The starting design is a 71-residue minibinder with three helices, set against a DUF4105 domain-containing protein from Endozoicomonas. Its second helix supplies most of the interface, helped by the first helix and the loop between them. All structures and binding outcomes here come from computational prediction, not from measurement.

Target sequence: MLLMIFFSAVTRSEEMTWEEIQSDPLDPRRSPIQQEGYLLYLAQLKQSGKSPETTVLEDIFKLSPERARECSDGHCKLKSRLVISSFSYWLERDVVHLLVFVSSKDWQEKFLREESERLLREKLGELQGQYSLEWQVYVNPPHKRTVGLAHAHIFLKGVSSEEIADQVKRILPFSKPGLEPW

Starting binder sequence: GLSDEERRAVVANVRRMAREHMENWPNPFFHAVFVRTYIESVLSFVFPKATPEQLAELRRELLEILAEVEA

Co-folded model of the target and the binder:
């Protein structure tokens, strides 16, 4: 009944290290089990008829379904959002995957980087100073973009204890909110 | 509704996924988030076929797996 999405071998079989994240080019990747989970989620979205854009607008920007459809072409001017990715890449132990979404389909990389830095300082600046956190902003090249709304990937280094991780979770929402309230 | 075999397969698959995730993902502080996200996707995927009673029972069974991950 339930189909496991069967995906053949991972072409890279190792986690992304902080050194790799800071280098160019970056090869963002998920482990086989992370990829299985992500593709199951995408299959569920397709079954429900939701587009990635309306899903982001509902889940991350907290719009009603009607408003999300209206904004899905990227014309709405909504406040940018910083969230924890529910579909993390395969990252070194103390690196956490965040996302910054803007409500536009205009992928101006300079703007995305600047907006990401602004949000990171606003939301995590105190925590960054307390625990010496570091972050790196990454914008996927066009051929790797699955969601049309412009966004940046943030890799947050230094989340090395449960205490720090819990504080990050208290400050930032997850990109997939449906984990609560089941 | 789901057959007994289908229900057992769902539970077995989530248990396998949780085990493999913990064995292969080095960031321990977010294991529960990934497992919970997977459980939600599975329940959403079976929602059209399962009865409400079956969904409630599956949810209980799958959350027991999550509790083991969080332990």
């Amino acid at each position: 009944m339930l189909l496991m999405i069967f995906f053949s071998a991972v072409t890279r079989s190792e986690e992304m290290t902080w050194e790799e994240i800071q280098s160019d080019p970056l090869d963002p990747r998920r482990s086989p089990i992370q990829q299985e989970g992500y593709l199951l989620y995408l299959a569920q979205l397709k079954q429900s008829g939701k587009s990635p854009e309306t899903t982001v607008l509902e889940d991350i920007f907290k719009l009603s379904p009607e408003r999300a459809r209206e904004c899905s072409d990227g014309h709405c001017k909504l406040k940018s959002r910083l969230v924890i990715s529910s579909f993390s890449y395969w990252l070194e132990r103390d690196v956490v995957h965040l996302l910054v979404f803007v409500s536009s389909k205009d992928w101006q990389e300079k703007f995305l980087r600047e907006e990401s830095e602004r949000l990171l300082r606003e939301k995590l600046g105190e925590l960054q100073g307390q625990y010496s956190l570091e972050w790196q902003v990454y914008v996927n090249p066009p051929h790797k973009r699955t969601v049309g709304l412009a966004h940046a990937h943030i890799f947050l280094k230094g989340v090395s204890s449960e205490e720090i991780a819990d504080q990050v979770k208290r400050i930032l929402p997850f990109s997939k909110p449906g984990l609560e309230p089941w | 509704g789901l057959s007994d075999e289908e229900r057992r397969a769902v539970v077995a698959n989530v248990r396998r996924m949780a085990r493999e995730h913990m064995e292969n993902w080095p960031n321990p502080f977010f294991h529960a988030v990934f497992v919970r996200t997977y459980i939600e996707s599975v329940l959403s995927f079976v929602f059209p076929k399962a009865t409400p009673e079956q969904l409630a029972e599956l949810r209980r069974e799958l959350l027991e797996i999550l509790a083991e991950v969080e332990a």

Binder helix 1 lies over target I33, with binder R16 forming a salt bridge to target E36, and the loop runs past target W90 and R93. Helix 2 begins with F29 and F30 against a largely nonpolar target patch that includes I84, V96, A165 and F174. It then continues between the target helix bearing G37, L40 and Q44 and the target loop bearing K176, L179 and W182.

Trial 1 changes E to M at position 40, and the design ranks worse. Binder E40 forms a salt bridge with target K176 and rests against G178 and L179. Methionine has similar reach but no charge, so losing the ion pair is a likely cause, although the variant cannot be placed reliably.

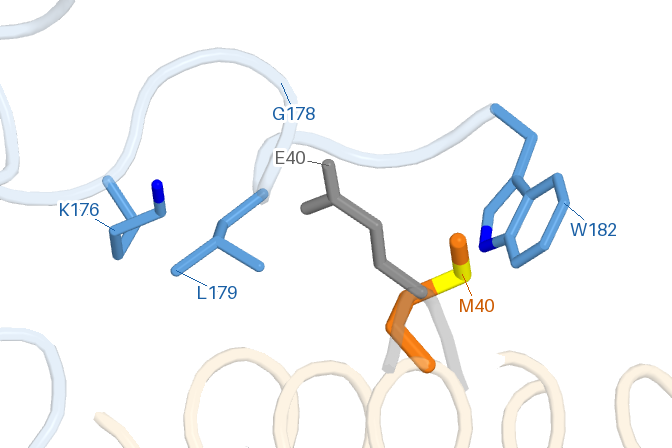
E to M at position 40 near target K176, G178 and L179, with the old side chain gray, the new one orange and target residues blue. Each close-up shows one of several predicted models, with close polar atoms joined by dashes; the description keeps to bonds found in a majority of the models.

Trial 2 pairs V to Q at position 33 with F to M at position 34. The modelled interface improves, and both edits are carried forward. The new side chains keep the old partners: binder Q33 lies against target F174, and binder M34 against target Q34. Flexible side chains may fit more easily here, but the contacts do not explain the gain or show which edit supplies it.

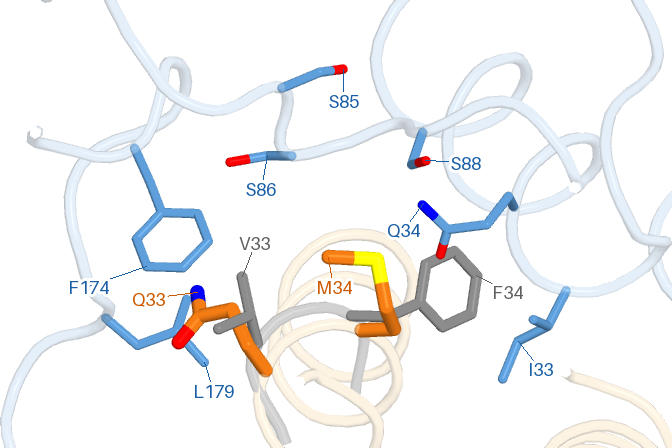
V to Q at position 33 and F to M at position 34, with target Q34, S86 and F174.

In trial 3, Y to M at position 38 and V to H at position 42 together rank far worse. Binder Y38 covers target I33, E36 and G37 and hydrogen bonds to E36, while binder V42 only grazes target L40. The variant has no dependable placement, and the effects of the two edits cannot be separated. Neither is kept.

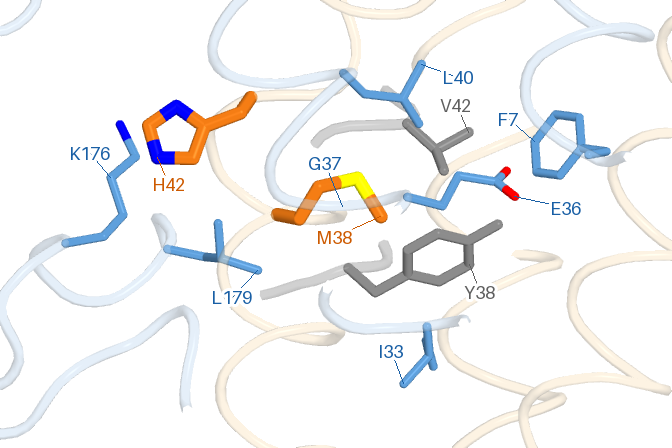
Y to M at position 38 and V to H at position 42, laid onto the earlier pose beside target I33, E36, G37 and L40.

Trial 4 changes Y to S at position 38, which is computed to be strongly unfavorable. No convincing bound arrangement emerges. Target G37 has no side chain, leaving a stretch of helix surface for the binder to cover, and serine is probably too short to do so in tyrosine's place.

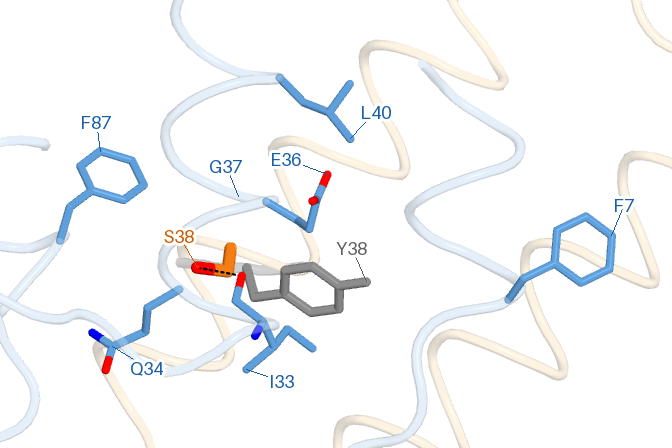
Y to S at position 38, with target I33, E36 and G37.

With S to P at position 44 in trial 5, the modelled interface deteriorates sharply. Binder S44 sits within helix 2 against target Q44, and the variant's position on the target is uncertain. Proline lacks the backbone NH needed for helical hydrogen bonding, so it may distort the main contact helix.

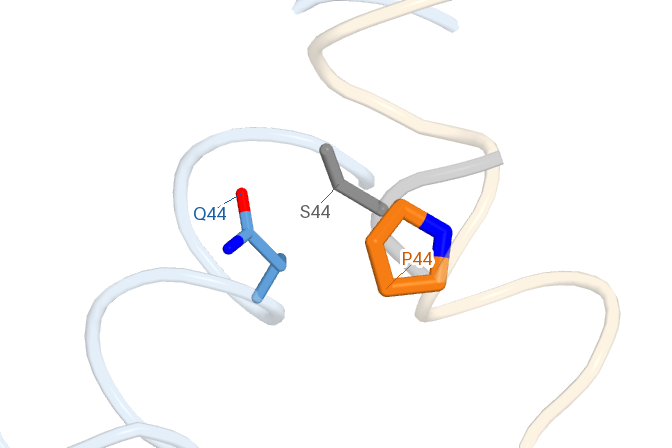
S to P at position 44, beside target Q44.

Trial 6, F to R at position 29, ranks worse. Binder F29 lies along target S160, S161, E162 and A165. Arginine hydrogen bonds to the backbone of target V159 and S161, but the binder shifts and its loop loses contacts with target E15 and R93. The new polar bonds apparently do not make up for the lost ring and the disturbed loop.

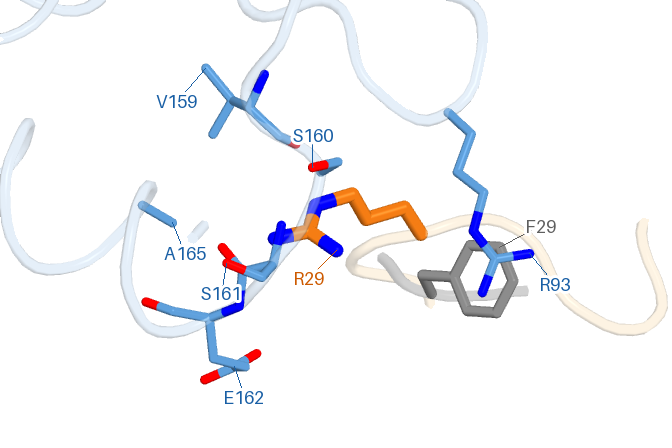
F to R at position 29 near target V159, S160 and S161, with the old binder laid onto the new pose.

Trial 7 combines S to T at position 41 with F to R at position 47. It ranks better and becomes the best design so far. Binder S41 hydrogen bonds to the backbone of target G37, whereas threonine, with its extra methyl group, meets target L40, Y41 and Q44. Binder F47 has no consistent partner, but arginine reaches target W182, whose aromatic ring is a suitable neighbor for a positive charge. Either edit could account for the gain.

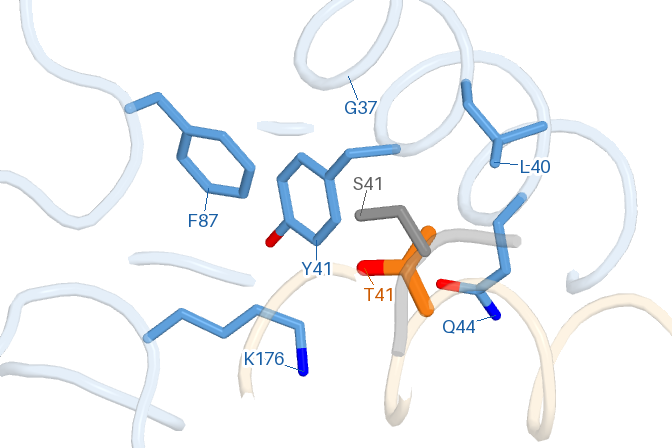
S to T at position 41, among target G37, L40, Y41 and Q44.

Trial 8 changes N to K at position 27 and R to L at position 47, and the result ranks far worse. The short amide of binder N27 hydrogen bonds to the backbone of target R93, while lysine hardly reaches that residue and brings a like charge toward it. Binder L47 gives up the contact with target W182. Both ends of helix 2 thus lose support, and both losses may matter.

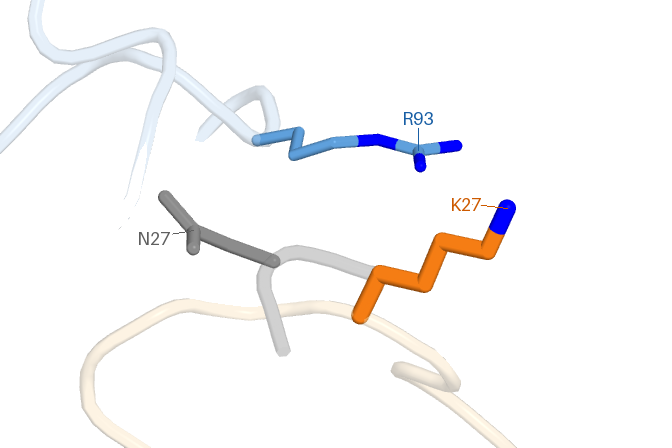
N to K at position 27 beside target R93, with the old binder laid onto the new pose.

In trial 9, N to Q at position 24 leaves the ranking about the same, and the edit is not kept. The backbone hydrogen bond to target W90 remains. The longer side chain also touches target P32 and I33 and hydrogen bonds to S31 and the I33 backbone. These additions bring no clear benefit, perhaps because they replace bonds to water.

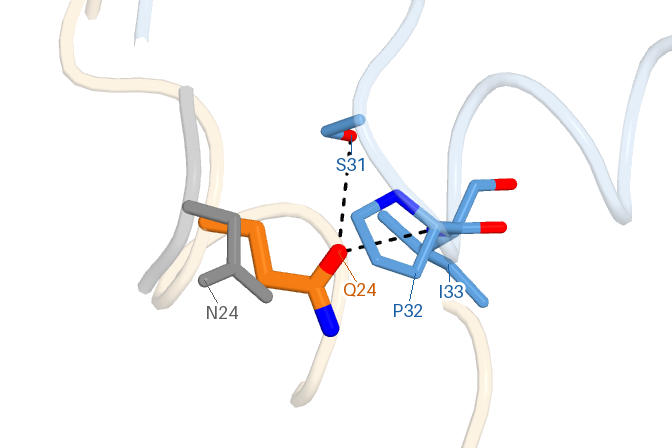
N to Q at position 24, with target S31, P32 and I33.

Trial 10 makes four edits: H to Q at position 21, W to L at position 25, P to Q at position 26 and M to L at position 34. The set is computed to be unfavorable. Binder H21 rests on target I33 and Q34, and binder W25 on target S88, but their replacements only brush target Q34. Binder Q26 adds a hydrogen bond to target E15, and binder L34 keeps methionine's contact with target S86. Looser packing or a more flexible loop may outweigh the new bond.

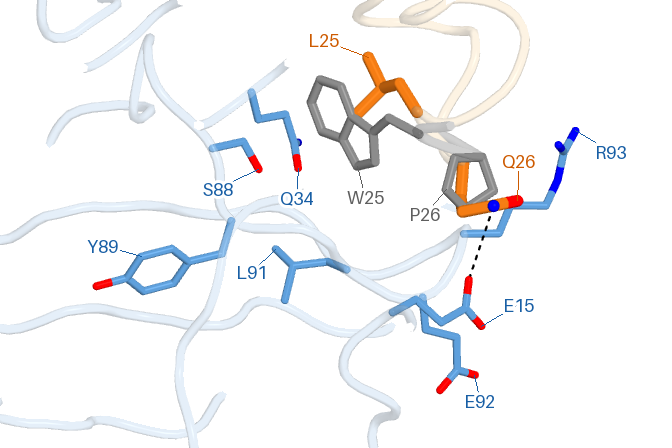
W to L at position 25 and P to Q at position 26, with target E15, Q34, S88 and R93.

Trial 11 changes N to V at position 24, and the modelled interface improves, so valine is carried forward. It retains the backbone hydrogen bond to target W90 and nestles among target S31, I33, Q34 and W90. A compact nonpolar group plausibly fills this niche without the cost of burying an amide. The binder loop also adjusts, with W25 gaining a hydrogen bond to the backbone of target E92.

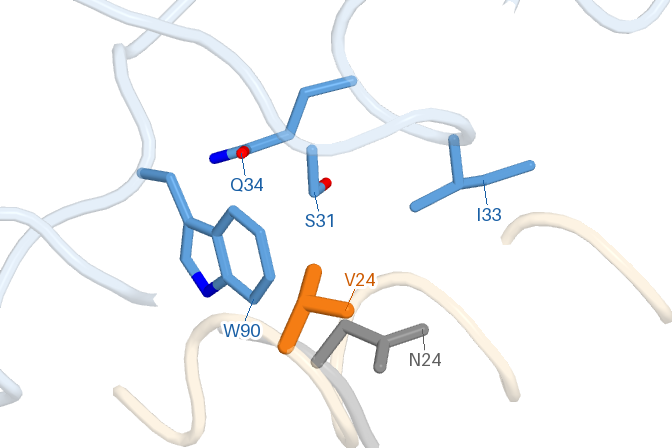
N to V at position 24, among target S31, I33, Q34 and W90.

Trial 12, F to L at position 29 with L to K at position 63, is computed to be strongly unfavorable. Binder L29 still meets target E162 and A165 but no longer spans S160 and S161. On helix 3, binder K63 touches target W182 in place of leucine's nonpolar contact with target L179. Reduced hydrophobic coverage at either site could be responsible.

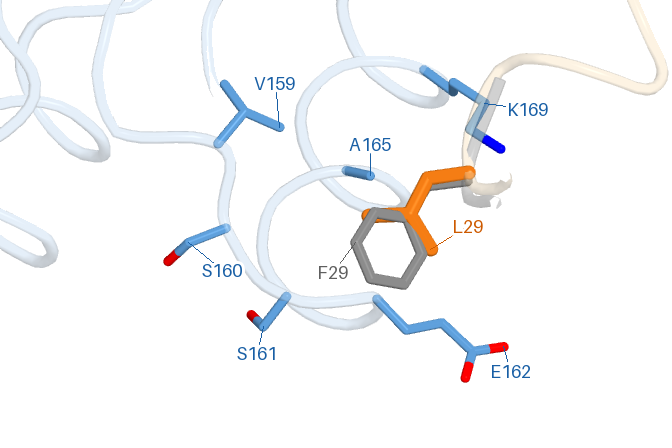
F to L at position 29, with target S160, S161, E162 and A165.

Trial 13 introduces P to W at position 26 and F to Y at position 30, and the design ranks far worse. Binder W26 touches target Q34 but loses the backbone hydrogen bond to target R93. Binder Y30 hydrogen bonds to the backbone of target H97 while giving up phenylalanine's contacts with target V159, A165 and K169. Binder V24 also loses its bond to target W90, suggesting that the added bulk, the hydroxyl or both unsettle this region.

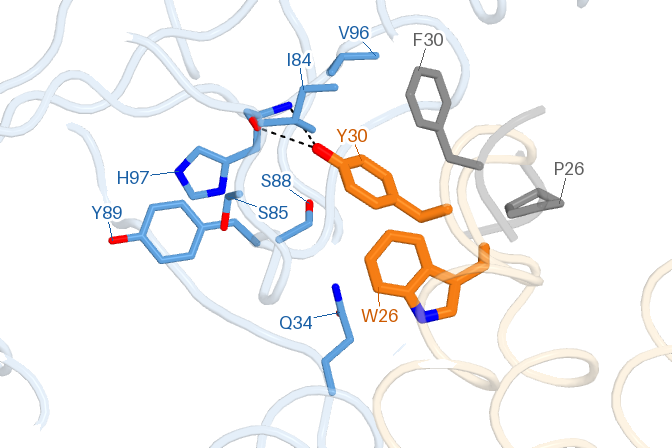
P to W at position 26 and F to Y at position 30, with target Q34, I84, V96 and H97.

Trial 14 changes E to A at position 20, V to Q at position 24, W to V at position 25 and V to H at position 42. The combination ranks better and is now the best design so far. Binder A20 stays on target I33 and removes a negative charge from the neighborhood of target E36. Binder Q24 hydrogen bonds to target S31 and the I33 backbone, while binder V25 meets target Q34 instead of tryptophan's partners S88, L91 and E92. Binder H42, like valine, only skims target L40. The smaller side chains may let helix 1 and the loop settle better, but no single edit can be credited.

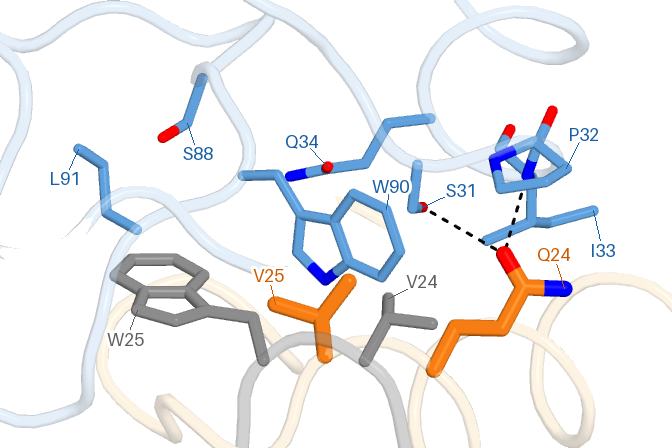
V to Q at position 24 and W to V at position 25, with target S31, I33, Q34 and W90.

In trial 15, Y to M at position 38 is computed to be favorable and is kept. Binder Y38 by now touches only target G37, and methionine preserves that contact. Elsewhere, binder F29 gains target F174 and binder Q33 gains target S86. The same M38 and H42 pair ranks far worse in trial 3, where tyrosine has a hydrogen bond to target E36 to lose, so the value of methionine appears to depend on the surrounding interface.

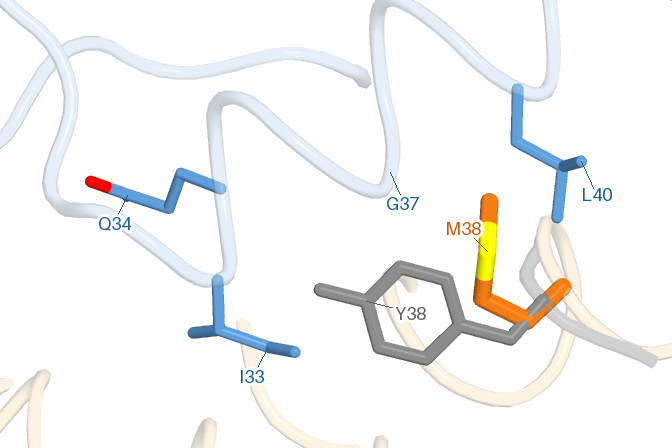
Y to M at position 38, with target I33, Q34, G37 and L40.

The design from trial 15 is the best overall. It ranks far better than the start, and its interface is predicted with confidence. It differs from the starting binder by carrying A20, Q24, V25, Q33, M34, M38, T41, H42 and R47.

Final binder sequence: GLSDEERRAVVANVRRMARAHMEQVPNPFFHAQMVRTMIETHLSFVRPKATPEQLAELRRELLEILAEVEA

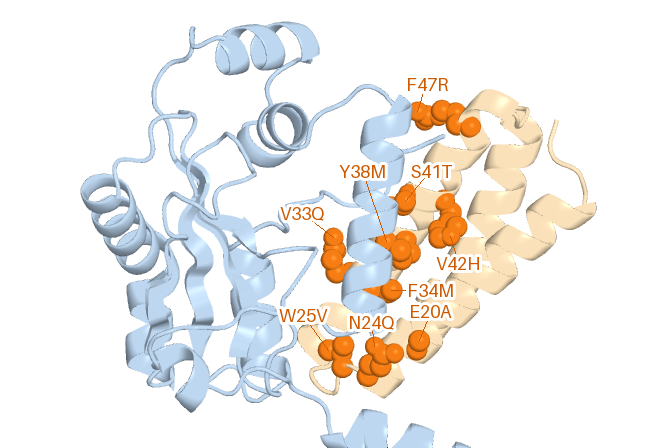
The whole final complex, with the target pale blue, the binder pale orange and side chains that differ from the start as orange spheres.

The predictions favor a binder with phenylalanines at positions 29 and 30 to cover the nonpolar target patch around I84, V96 and F174. Next to them, they favor binder P26 and the short amide of N27, which hold the loop against target R93 and V95. Along helix 2, the preferred pattern is an acid at position 40 for target K176, threonine at 41 against target L40 and Q44, and arginine at 47 beside target W182, the last two tested as a pair. Binder position 38 appears to need enough length to cover target G37, with tyrosine or methionine preferred according to context.

On helix 1, the favored designs keep binder R16 opposite target E36 and cover target I33, using valine at position 24 or glutamine there together with small residues at 20 and 25. The predictions disfavor arginine at binder position 29, serine at 38, methionine in place of the acid at 40 and proline at 44. They also give little reason to trade existing nonpolar contacts for extra hydrogen bonds around binder positions 29 and 30.